Client: The target is a DNA-packaging protein from Bacillaceae: MLDLDRIKGHLRIPHNLEDTEIQDYLDFAKQDVIEAVFDSQDPNLDMPKLEEDKLYQRAVIMLTTYYYENRMAISEVSQHESPFSVTHAIQTLRAHRDRYLCD

The starting nanobody, numbered sequentially, is: QVQLVESGGGLVQAGDSLRLSCAASGRTFDDYDYAWFRQAPGKEREFVAAIEWTGANTYYADSVRGRFTISKDNAKNTVNLRMNSLKSEDTAIYYCAAGIIVLLRGEPRFDGFEYWGQGTQVTVSS

Predicted complex (target, then binder):
């Protein structure tokens, strides 16, 4: 399960001072990946199955990391992953999206 | 892996209409978002229009909104750009591109297009 504690572990954040902000980034990332992979009008999404998918989790982690590392607009140097890494994950999820739709 | 071939460019007069077509081939046509970009002499390549893989959402640069229409034909594996009310400023090489439109905090990004066609020249004379 991909939750705040797992994200903080990935980002190596040992404190709780930013928990609300990191949770917001995680929620945004989940929504942005879902909207990129599925039709927003599709009522048949199997969320438990999607949330356990390792590629979905990786795409969400990459995007959450990007939001967190770029949260300060004044930074001129960014330590973020390539957008093509996220786009390749999204393309692969689209190719398999039938796996995550209910019958 | 998708291959893209543009067609439909040419010389037209200001005020004319023109239709560009992009033939996509490969096993994954339905899995990509598509876009048109253009590059005028001495300028950087710029975004023109995009269509999401479902066809449900389209996006346009401000300079072409209301004049250009992007569409898909999934049966023919083509992406089309209908250009009305052409201006001399529309003169450019037009490129078809395939990739992914990602919403970053709700804002679409057009820097995820990995596959590109060779381009087709559109020249608009006054």
């Amino acid at each position: 399960m991909l939750d705040l504690d797992r994200i903080k572990g990935h980002l190596r954040i040992p404190h709780n001072l930013e928990d609300t902000e990191i949770q917001d980034y995680l929620d945004f990332a989940k929504q942005d990946v879902i909207e990129a992979v599925f039709d927003s009008q599709d009522p048949n999404l199997d969320m438990p199955k999607l949330e356990e998918d390792k590629l979905y989790q990786r795409a969400v982690i990459m995007l959450t990391t990007y939001y967190y590392e770029n949260r300060m607009a004044i930074s001129e140097v960014s330590q973020h992953e390539s957008p093509f890494s996220v786009t390749h994950a999204i393309q692969t999820l689209r190719a398999h999206r039938d796996r995550y739709l209910c019958d | 892996q998708v291959q893209l071939v543009e067609s439909g460019g040419g010389l037209v007069q200001a005020g004319d209409s023109l239709r560009l077509s992009c033939a996509a081939s490969g096993r994954t046509f339905d899995d990509y978002d598509y876009a048109w970009f253009r590059q005028a002499p001495g300028k950087e390549r710029e975004f023109v229009a995009a269509i999401e893989w479902t066809g449900a959402n389209t996006y346009y640069a401000d300079s072409v909104r209301g004049r250009f229409t992007i569409s898909k034909d999934n049966a023919k594996n083509t992406v089309n750009l209908r250009m009305n009310s052409l201006k001399s400023e529309d003169t450019a090489i037009y490129y078809c591109a395939a990739g992914i439109i990602v919403l970053l905090r709700g804002e679409p990004r057009f820097d995820g297009f990995e596959y590109w066609g060779q381009g087709t020249q559109v020249t608009v004379s006054s």

Consultant: All structures and binding changes here come from computer prediction, not laboratory measurement.

Client: What does R105Y do in the binder's CDR3?

Consultant: It underperforms in silico. R105 lies against target F28, and its backbone hydrogen-bonds to target D32. The mutant has no reliable placement, so I can only infer that a rigid ring fits less well than arginine's flexible chain.

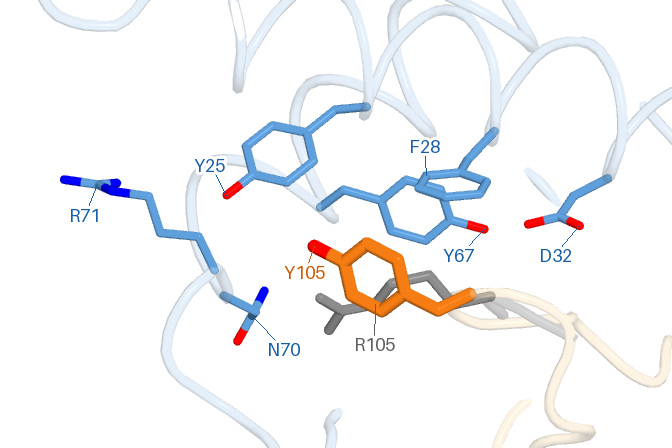
R105Y near target F28, D32 and Y67, with the old side chain gray, the new one orange and target residues blue. Each close-up shows one of several predicted models, with close polar atoms joined by dashes; only those that persist from model to model count as bonds in the text.

Client: And D33Y in CDR1, with E114H in CDR3?

Consultant: The pair ranks lower. D33 forms a salt bridge with target R94, while E114 touches target F84 and hydrogen-bonds to H88. Both negative charges disappear and the binding mode becomes uncertain, but either mutation could be responsible.

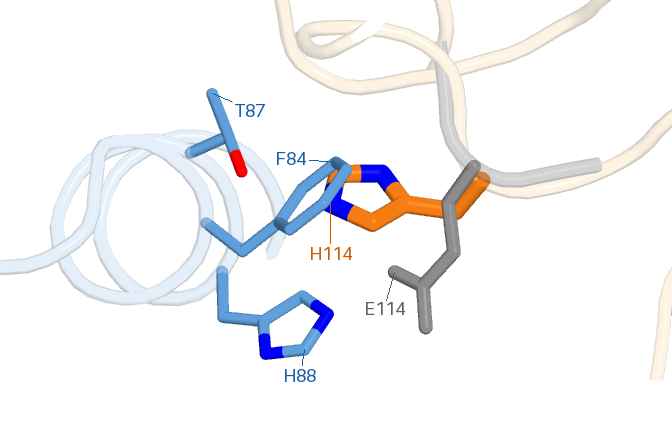
E114H overlaid on the parent's pose, near target F84, T87 and H88.

Client: What about I100Y and I101Y in CDR3?

Consultant: The calculation disfavors them. I100 nestles against T87, I90, Q91 and R94 on a target helix, whereas I101 has no consistent contact. No dependable pose emerges; two aromatic rings may be too bulky here.

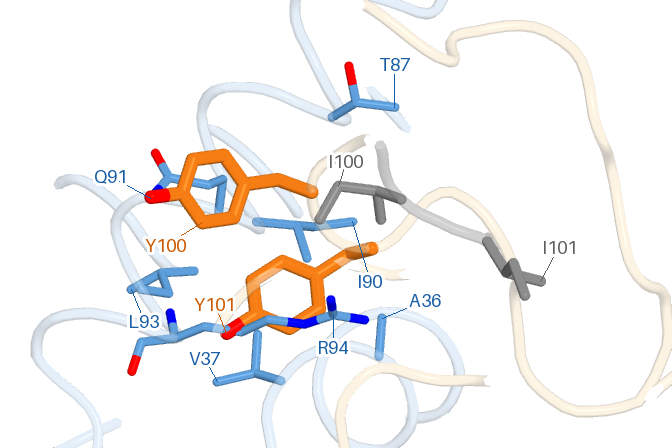
I100Y and I101Y overlaid on the parent's pose, near target A36, I90 and R94.

Client: How does L104R fare, in the same loop?

Consultant: It comes out behind in the prediction. L104 rests against target Y66 and Y67, and the mutant cannot be docked convincingly. That aromatic patch probably suits a hydrophobic side chain better than a charged one.

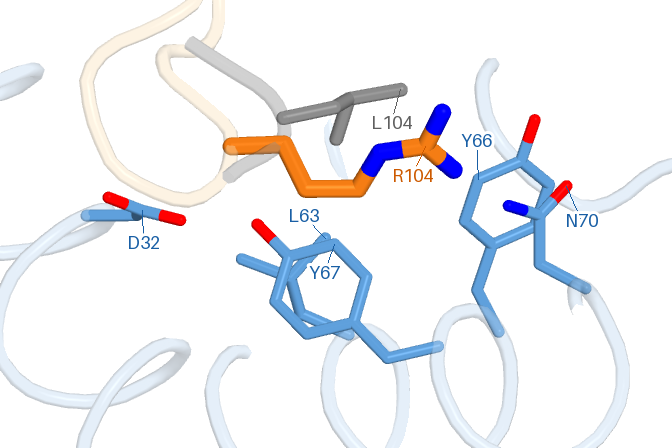
L104R near target L63, Y66 and Y67.

Client: And A56R in CDR2?

Consultant: It outperforms the parent by a wide margin in silico. Alanine has no stable contact, but arginine reaches a target loop, forming a salt bridge with D39 and both hydrogen-bonding to and lying against Q41. Binder W53 also gains contact with D39. Length and positive charge seem well matched to this acidic, polar loop. This mutant becomes the parent.

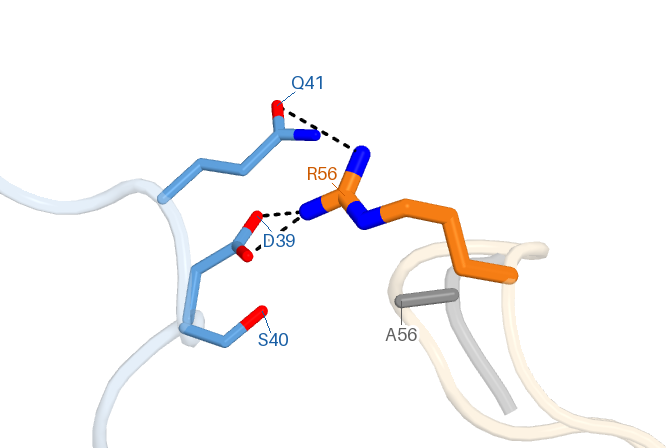
A56R near target D39, S40 and Q41.

Client: What happens with I101Q in CDR3?

Consultant: It is predicted to be severely damaging. I101 has no regular partner on the target and the mutant's pose is unresolved, so contacts don't explain this. Perhaps isoleucine helps shape the loop.

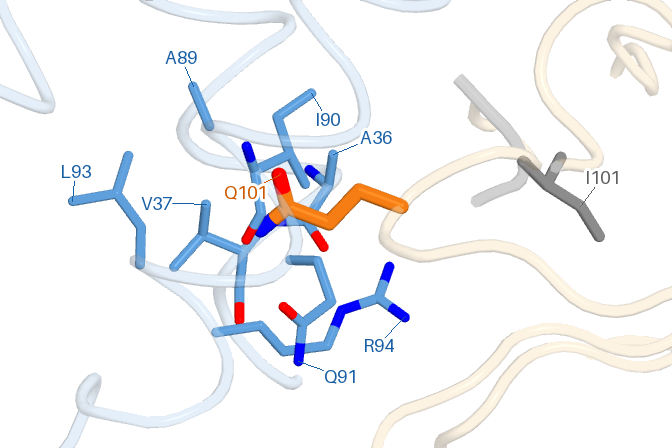
I101Q overlaid on the parent's pose, near target A36, V37 and I90.

Client: And L104N?

Consultant: It ranks far lower. In this parent, L104 sits against target L63 and Y66; with asparagine, no trustworthy arrangement appears. Asparagine is similar in size but polar, which again suggests a need for hydrophobic packing.

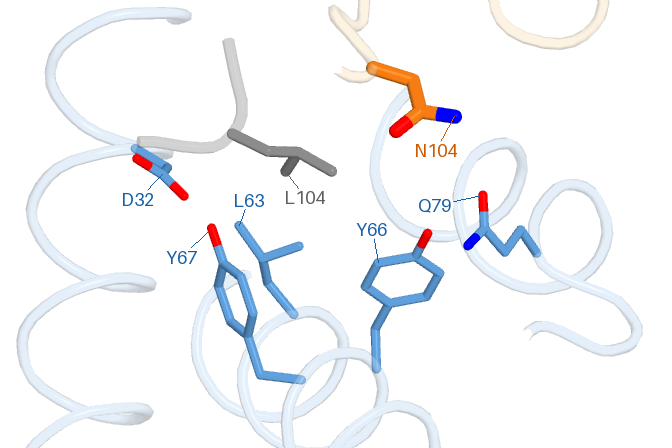
L104N overlaid on the parent's pose, near target L63, Y66 and Y67.

Client: How about I100T with F113Q, both in CDR3?

Consultant: The calculation strongly disfavors the combination. I100 covers target T87, I90 and Q91, while F113 only grazes target F84. The mutant's position is uncertain. Losing hydrophobic surface is a plausible cause, though the two effects can't be separated.

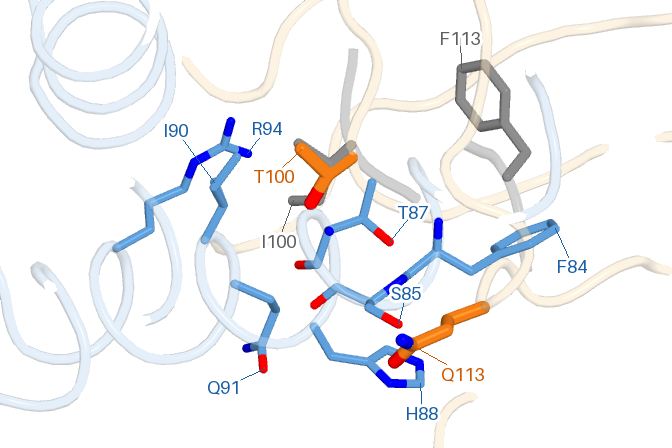
I100T and F113Q overlaid on the parent's pose, near target F84, T87 and I90.

Client: What do L104V and R105K do together?

Consultant: They underperform in silico. Valine touches target Y67 instead of L63 and Y66, and binder V102 picks up L63. Lysine keeps target F28 but loses arginine's contact with Y67 and the backbone hydrogen bond to target D32. Even with similar chemistry, shorter side chains may fit this surface less well.

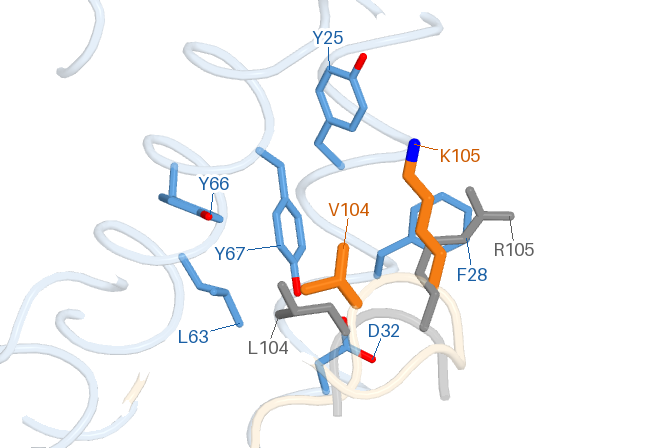
L104V and R105K near target F28, D32, Y66 and Y67.

Client: And T28L in CDR1, with D111F in CDR3?

Consultant: That mutant comes out far behind in the prediction. T28 only brushes target Q91, and D111 skims H80 and F84. Leucine now packs against Q91, and phenylalanine against L63, Y66, S82 and V86. Binder Y32 gains a hydrogen bond to Q91, and L104 reaches target I74. However, R105 loses target F28 and D32, and E114 loses its hydrogen bond to H88. The new contacts apparently don't compensate for those displaced.

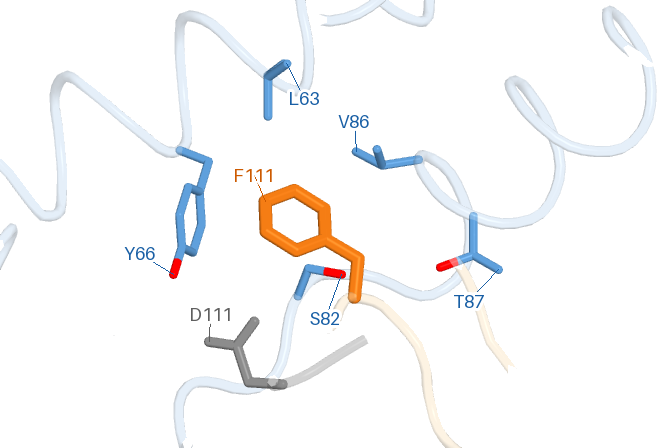
D111F near target L63, Y66, S82 and V86, with the parent overlaid on the new pose.

Client: What about G112L in CDR3?

Consultant: It ranks lower. Glycine hardly meets target F84 and T87, whereas leucine contacts P83 and makes a backbone hydrogen bond to T87. Binder D31 gains target Q91, and D111 hydrogen-bonds to Y66. But W53 loses target D39, I100 loses Q91 and L104 loses Y66, suggesting that the added bulk unsettles the wider fit.

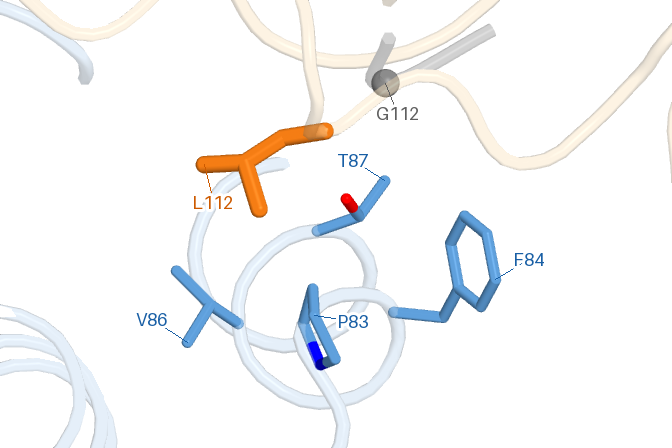
G112L near target P83, F84 and T87.

Client: And E114D?

Consultant: The prediction marks it as highly damaging. Glutamate rests on target H88 and hydrogen-bonds to it; aspartate touches F84 instead. The charge is unchanged, so the likely problem is reach, with the side chain one carbon shorter.

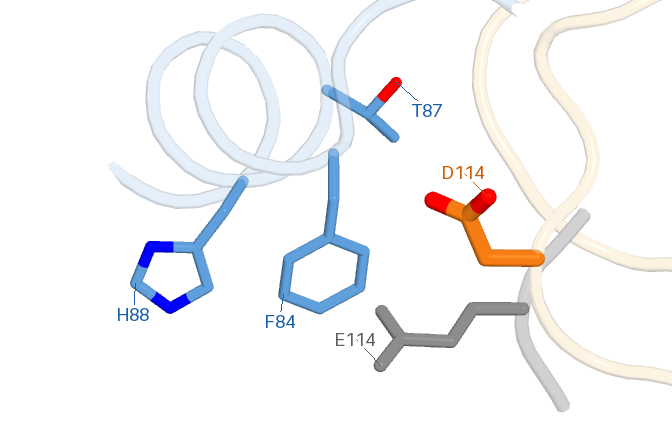
E114D near target F84, T87 and H88.

Client: How do D31E in CDR1 and E52D in CDR2 fare?

Consultant: The calculation favors the pair. E31 keeps D31's backbone hydrogen bond to target R94 and its contact with A95, while position 52 has no persistent contact before or after. The contacts don't explain the gain, and neither mutation can be credited alone. Both join A56R in the new parent.

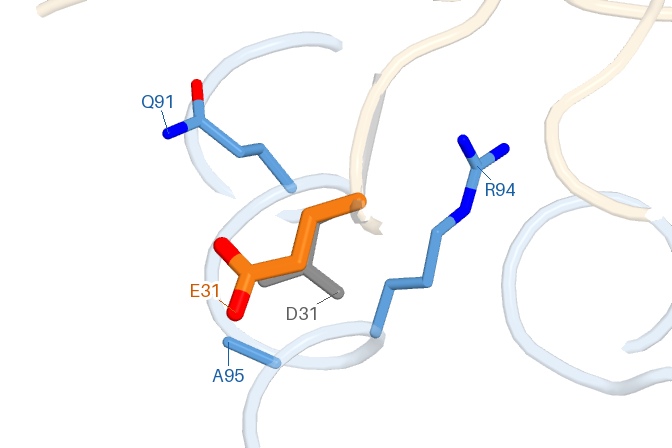
D31E near target Q91, R94 and A95.

Client: What does R105G do?

Consultant: It underperforms badly in silico. R105 lies against target F28 and Y67, with backbone hydrogen bonds to D32 and Y67. Glycine leaves only a faint touch on D32, and binder D111 loses its hydrogen bond to target S82. Arginine probably both supplies packing and steadies the loop.

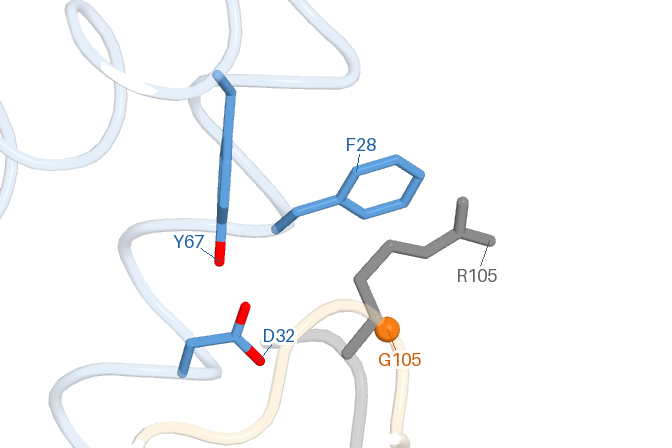
R105G near target F28, D32 and Y67.

Client: And I101Q together with L103Y in CDR3?

Consultant: They come out behind in the prediction. Q101 grazes target A36, where isoleucine had no lasting contact. L103 scarcely touches target D32, but tyrosine spreads over D32, E35 and A36, and binder G106 gains a backbone hydrogen bond to D32. Meanwhile, binder R56, R109 and E114 lose hydrogen bonds to target Q41, Y66 and H88, respectively. Since I101Q alone was disfavored in the previous parent, tyrosine isn't necessarily the cause.

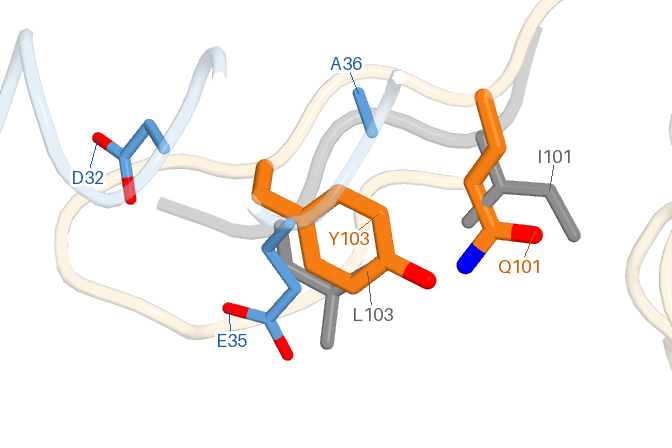
I101Q and L103Y near target D32, E35 and A36.

Client: What about G112L in this parent?

Consultant: Here it ranks far lower. Leucine trades glycine's light touch on target F84 and T87 for contact with P83, and the binder shifts. D111 gains a hydrogen bond to target Y66, but R56 loses its hydrogen bond to Q41, and I100 and L104 again lose Q91 and Y66. Glycine's small size or flexibility seems to matter in both parents.

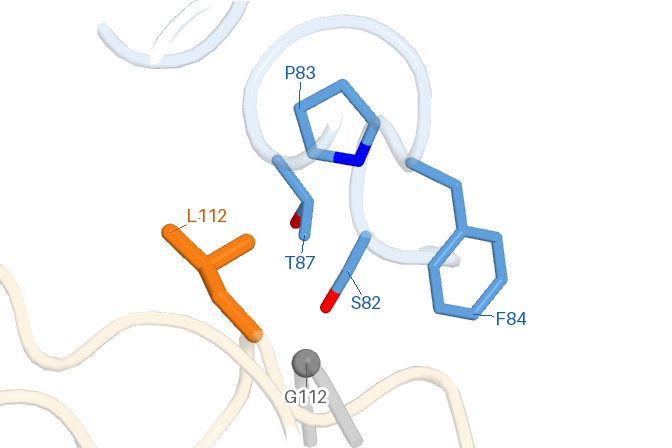
G112L near target S82, P83, F84 and T87.

Client: Which design is best overall?

Consultant: The one carrying D31E, E52D and A56R. It ranks far higher than the start, although its predicted interface is only moderately confident.

Its sequence is: QVQLVESGGGLVQAGDSLRLSCAASGRTFDEYDYAWFRQAPGKEREFVAAIDWTGRNTYYADSVRGRFTISKDNAKNTVNLRMNSLKSEDTAIYYCAAGIIVLLRGEPRFDGFEYWGQGTQVTVSS

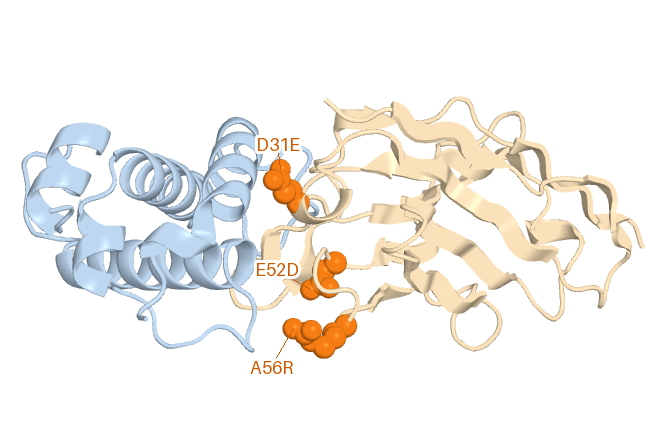
The final complex, with the target pale blue, the binder pale orange and side chains that differ from the start as orange spheres.

Client: So what does this target want from a binder?

Consultant: The predictions favor a long, positive side chain at binder position 56, reaching target D39 and Q41. Nearby, W53 covers target F38, D39, R94 and R97, and acidic D33 pairs with R94. They also favor E31 with D52, supported only as a pair.

In CDR3, they favor hydrophobic I100 against the target's T87–Q91 stretch, leucine at 104 against Y66 and Y67, and arginine at 105 beside target F28 and D32. Position 114 appears to need glutamate's reach to target H88, while R109 and D111 add hydrogen bonds to Y66 and S82. Isoleucine at 101 and glycine at 112 are worth keeping despite little direct contact.

The calculations argue against polar or charged residues at 104, removing or replacing arginine's side chain at 105, shortening 114, and adding bulk that gains local contacts at the expense of established ones.